Client: The target is the protein required for attachment to host cells, from Hahella: MTTWVLAADTTHARLFSCDTPKGALQELETLTHPINRLMEQKIVSDRNGGMMNGSGNHSYGEADRKKHEEVERFAKRVNERLNEGLNKKQYDKLYILSEPTFLGVLRRQMNSNVRHCVAAEVDKNLTVHPVKDIRGHLPDYL

The starting nanobody, numbered sequentially along its chain, is: QVQLQESGGGLVQPGGSLRLSCAASGTDYIRSEMGWYRQAPGKERELVASIGVYGDPTYAESVEGRFTISRDNVKNTLYLQMNSLKPEDTAMYYCRDEFYGSWGQGTQVTVSS

The two are predicted to dock like this:
């Protein structure tokens, strides 16, 4: 029995495995979506200077829609990786720790076979945390 | 930490129905698998029904077709609808959060004439 753990937000998804119920997590891979980070930087910069933005309504709506589309694409890549691992029988149980907005997108796109493996959702963004801290947010017995 | 409080138990006649509720509260509620267990006097606590994160239920053979587990993730409440109750269903019923391994205090169900 192998457990996978996903720690994700809109820009990074870190995937871990654990082969024993009380074992430490082993980092398998990280998926990244650099365009989401660049869009977030532009959005924050625009909003901080946006008092002088005379026609920002169209820019906000279009920028938010483009950001949403890229988040959807990244979530699709993450879900495809989870499905691939399940089809290859690389895990039987899955824990998801994710930034709350991204968690909702992942949940909506997840196919039923992967859904059946999910033991819990933790709505916390732990992607920049050390693996030991991530392990500490999970049950002692995986 | 999560705190669990069961309610809805009582005394009913054979063939009757009860609906158990389990209210979950606490600062760290996690959307996870949950279950109903029962313990009759002199017996070990046994699983009655469980429900996955996304609502998929599993039942013990002894209650399948008679009991229905459900959850409301907005209200953080777990339910067990018990129909066609039998004397052998008499037990203390507990809800359990499988993420923390936490138990409620239990609610008594007694099925007798």

Consultant: All structures and outcomes here come from computer prediction, with no experiment behind them.

Client: Verdict on V53H+Y54E+F99M?

Consultant: Strongly detrimental, by prediction. In the start, CDR2's V53 rests on target V118, A119 and E121, while Y54 lies against R107, R115 and V118 and hydrogen-bonds to E121. CDR3's F99 covers a largely nonpolar patch: target Y95, A120, V122, L138 and P139. The variant cannot be placed reliably, and no single mutation can be blamed.

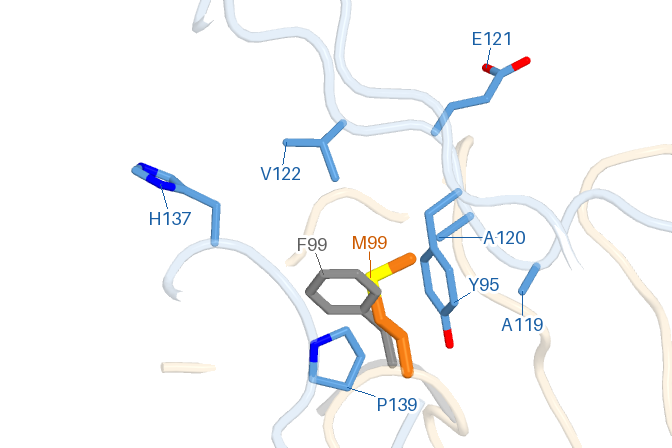
F99M, overlaid on the earlier pose near target Y95, A120 and V122, with the old side chain gray, the new orange and the target blue. Each close-up shows one of several predicted models, with close polar atoms joined by dashes; the description keeps to bonds found in a majority of the models.

Client: True or false: S32G+Y54F weakens predicted binding.

Consultant: True, greatly, and the pose becomes uncertain. Glycine removes the CDR1 side chain touching target A120, and phenylalanine lacks the hydroxyl for bonding to E121. Either loss could matter.

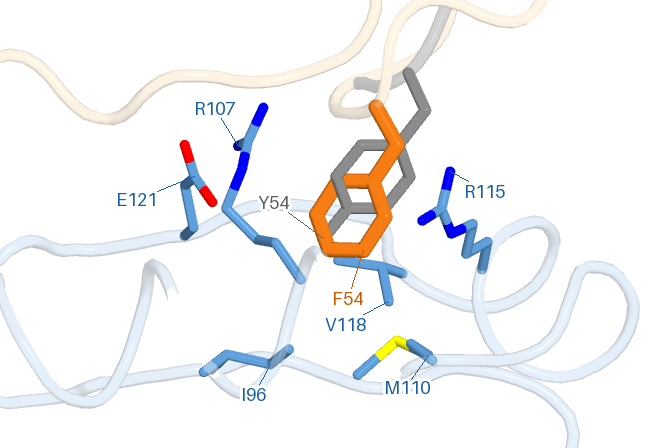
Y54F with target R107, R115 and E121.

Client: Is the binder predicted to bind better with F99L?

Consultant: No, far worse, with no dependable pose. Leucine is still hydrophobic, so the target patch around Y95, V122 and P139 probably needs the phenyl ring's broad, flat surface.

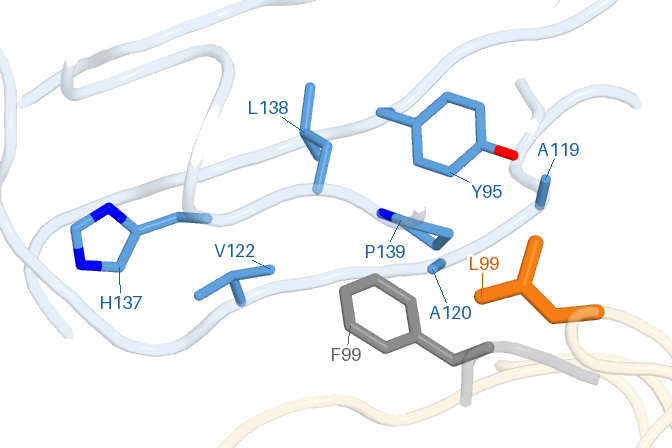
F99L with target Y95, V122 and P139.

Client: Is the I30V+E33M variant a weaker or stronger partner?

Consultant: Stronger, the prediction says, and it becomes the running best. In CDR1, I30 leaned on target V122, whereas valine only grazes that area. M33 keeps the backbone hydrogen bond to target A119 and adds packing against it. An uncharged side chain may suit that alanine better, though the two mutations' effects are not separated.

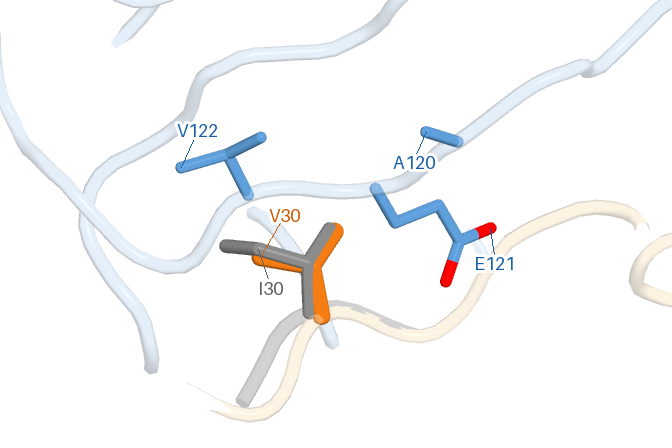
I30V with target A120, E121 and V122.

Client: I need a binder at least as good as the running best. Does Y54V clear that bar?

Consultant: No, it is predicted to fall far short. Of tyrosine's target contacts, valine keeps only R115, and binder V53 loses target A119. Valine seems too short to span the site and cannot hydrogen-bond to E121 through its side chain.

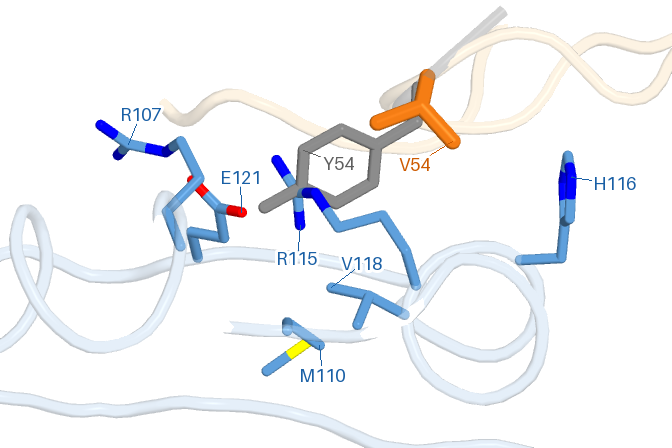
Y54V with target R107, R115 and E121.

Client: Verdict on S32G+V53L+F99L?

Consultant: Very detrimental in the model, which finds no trustworthy pose. The mutations alter binder residues touching target A120, V118 and V122. F99L was damaging alone and may be enough to explain this.

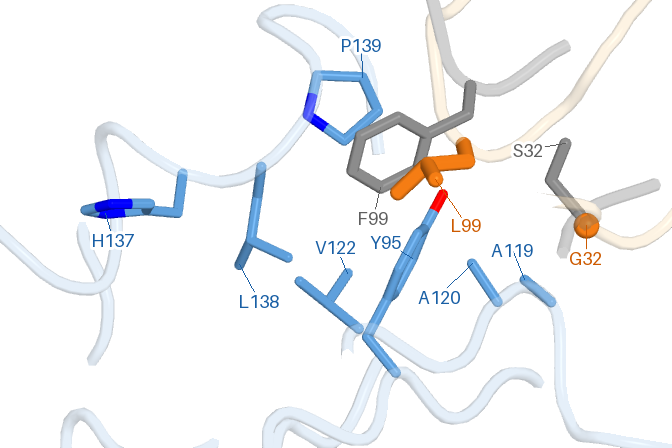
F99L and S32G with target Y95, A120 and V122.

Client: True or false: S32A+F99H lowers predicted affinity.

Consultant: True, it drops. A32 still touches target A120. H99 retains Y95, A120 and P139 and bonds to the target's H137 backbone, but loses V122. A smaller, more polar ring may cover this patch less well, although S32A could contribute.

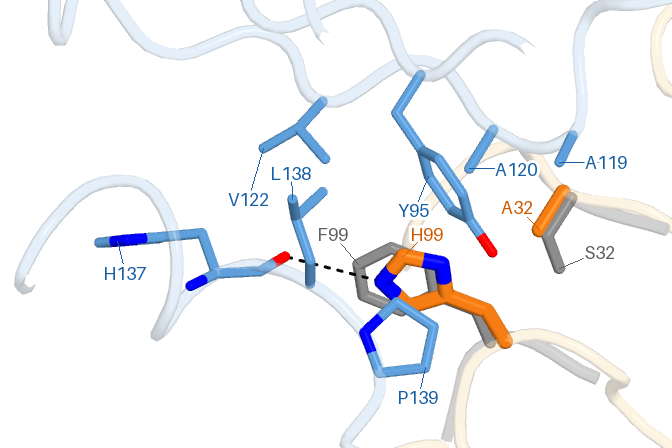
F99H and S32A with target A120, V122 and H137.

Client: Should the binder bind better with V30I+M33Y+Y54F?

Consultant: No, it is predicted to be much worse. I30 regains target V122, and Y33 keeps A119 while adding a bond to the H116 backbone. F54 holds target R107, R115 and V118 but loses E121. I suspect the missing hydroxyl, though it is not isolated.

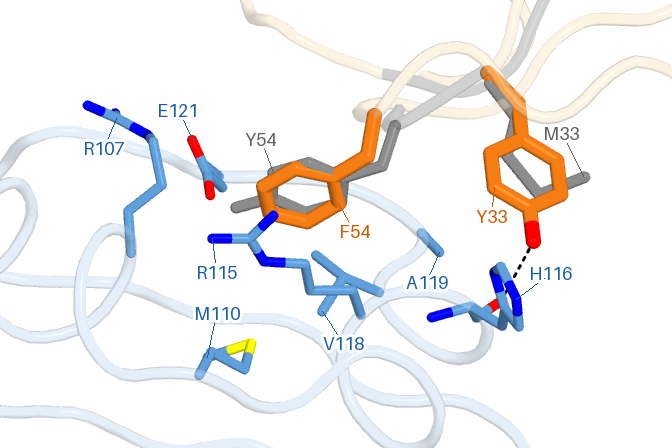
Y54F and M33Y with target H116, A119 and E121.

Client: Does R31Y+Y54R+F99Y make a weaker or stronger partner?

Consultant: Far weaker, the model suggests, with no settled pose. CDR1's R31 held target E121 through its backbone, which tyrosine could also do. R54 would bring positive charge near target R107 and R115, and Y99 a hydroxyl to a nonpolar patch, but these are only possible causes.

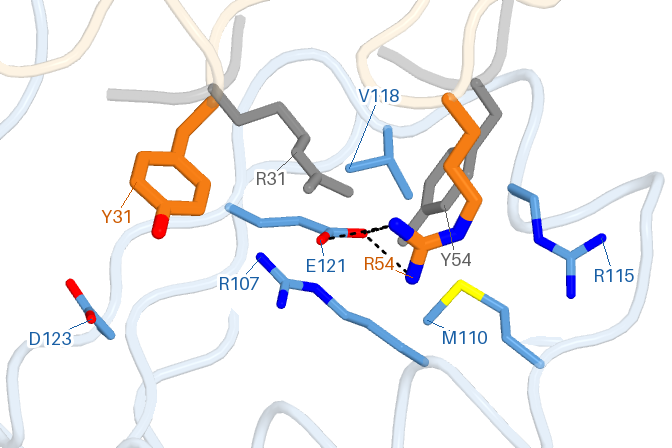
Y54R and R31Y with target R107, R115 and E121.

Client: Does V30N at least match the running best?

Consultant: No, it falls well below in the prediction, and its placement is unclear. V30 only brushes target A120, E121 and V122, so its contacts hardly explain the drop. Perhaps a polar amide fits poorly beside V122 or unsettles CDR1.

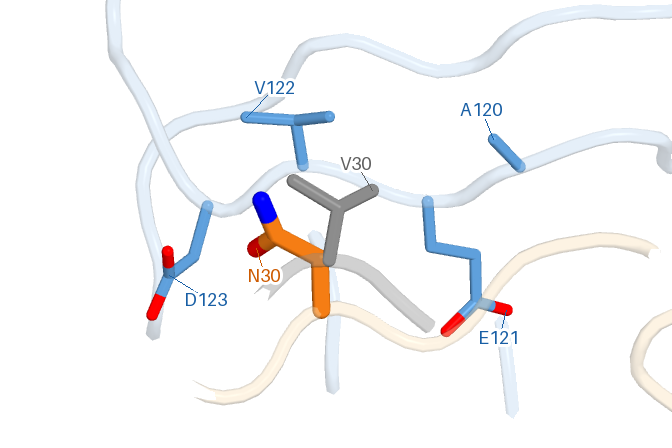
V30N with target A120, E121 and V122.

Client: Verdict on Y29S?

Consultant: Predicted to be beneficial, so it joins the running best. Y29 had no steady target contact. S29 sits against target D123 and forms a backbone hydrogen bond with it, while binder S32 eases off A120. The smaller residue may let CDR1 pair further along the target's strand.

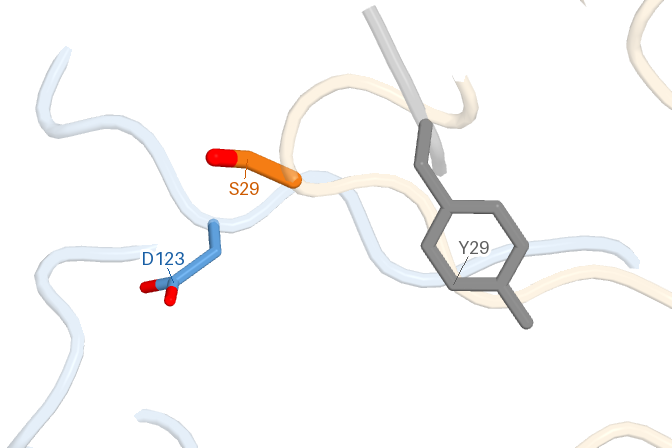
Y29S with target D123, the old binder overlaid on the new pose.

Client: True or false: R31A+Y54M+F99L weakens computed binding.

Consultant: True, severely, and no reliable pose emerges. Alanine removes a positive charge near target R107, but the binder also gives up the rings facing target R115 and V122, plausibly the greater cost.

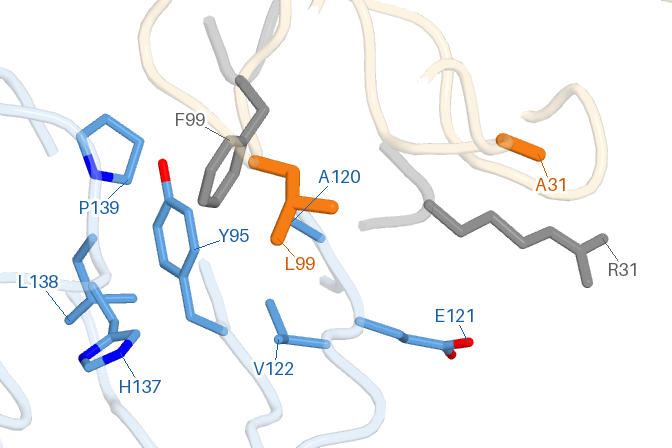
F99L and R31A with target Y95, E121 and V122.

Client: Does S32L+V53L improve predicted binding?

Consultant: No, it is far worse, and the pose is in doubt. S32 skims target A119 and A120, and V53 sits against V118, A120 and E121. Larger side chains so near the strand could crowd it, though either might be responsible.

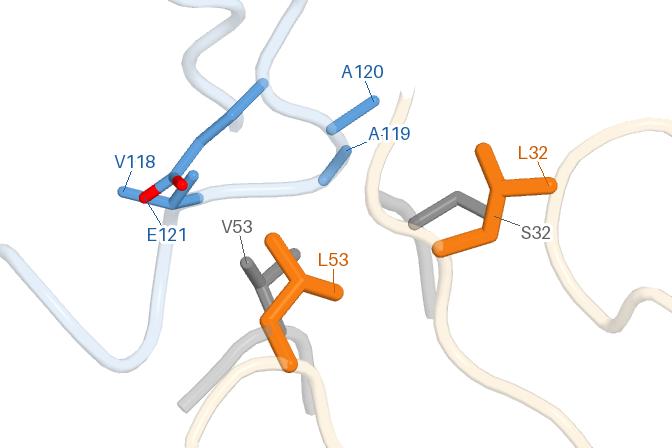
V53L and S32L with target V118, A119 and A120.

Client: Is Y54S a weaker or stronger partner?

Consultant: Weaker, by prediction. Serine keeps target R115 but loses R107, M110, V118 and E121, and binder S29 and M33 also lose packing. A hydroxyl apparently needs the ring's reach to be useful here.

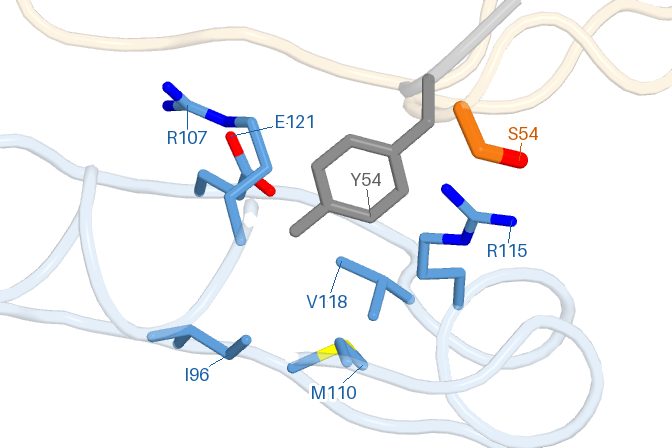
Y54S with target R107, R115 and E121.

Client: Does M34K+G52T+D56G hold up against the running best?

Consultant: Yes, it is predicted to surpass it, and all three mutations carry forward. In CDR2, G52 had no steady contact, whereas T52 nestles against target H116 and V118 and bonds to the H116 backbone. G56 gives up aspartate's bond to H116, and position 34 has no steady contact before or after. Binder V53 gains a backbone bond to target V118 and Y54 a bond to R107, while some packing fades, including F99's against target Y95. Closer CDR2 pairing may explain the gain, but no mutation earns sole credit.

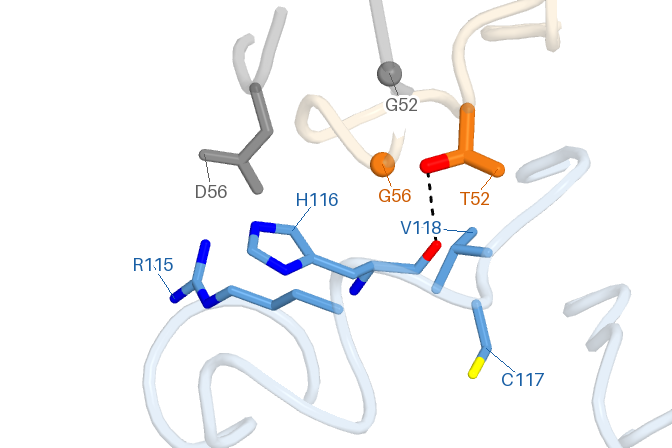
G52T and D56G with target H116 and V118.

Client: Verdict on T52L?

Consultant: Highly detrimental, as modelled. Leucine touches target C117 and A119 instead of H116 and V118, and the hydrogen bond disappears. Threonine's compact shape and hydroxyl seem better suited to this target loop.

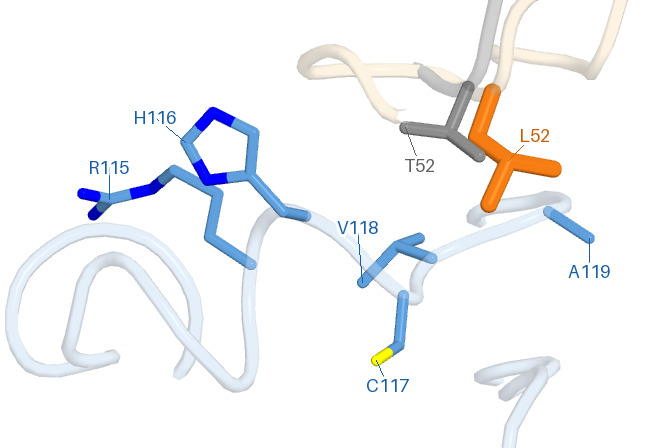
T52L with target H116, C117 and A119.

Client: True or false: R31N weakens predicted binding.

Consultant: False; it hardly shifts, and the running best keeps R31. Asparagine preserves the backbone bond to target E121 and removes the like charge near R107, suggesting the backbone matters more here than the charge.

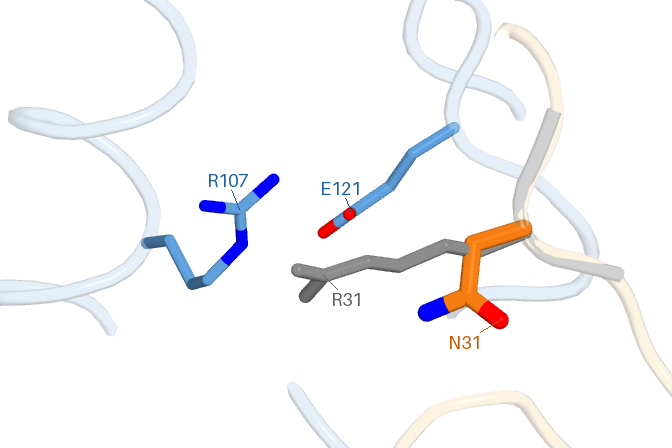
R31N with target R107 and E121.

Client: Which design is best overall?

Consultant: The one carrying Y29S+I30V+E33M+M34K+G52T+D56G, predicted to bind far better than the start, with a confident interface: QVQLQESGGGLVQPGGSLRLSCAASGTDSVRSMKGWYRQAPGKERELVASITVYGGPTYAESVEGRFTISRDNVKNTLYLQMNSLKPEDTAMYYCRDEFYGSWGQGTQVTVSS

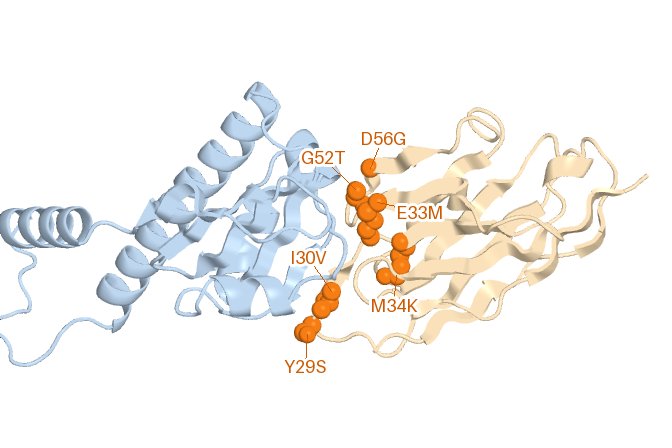
The final complex, target pale blue and binder pale orange, with side chains that differ from the start as orange spheres.

Client: What does this target want from a binder?

Consultant: The predictions favor backbone pairing, with binder positions 29, 31, 33 and 53 meeting target D123, E121, A119 and V118. Around that, they favor small serine at 29, nonpolar valine at 30 and threonine at 52 for the target's H116 backbone. Methionine at 33 and valine at 53 supply packing, though neither is tested alone, and 31 accepts arginine or asparagine. Two binder rings appear central: Y54, reaching target R107, R115 and E121, and F99, covering A120, V122, L138 and P139. The predictions argue against replacing either ring, against asparagine at 30 or leucine at 52, and more tentatively against extra bulk at 32 and 53.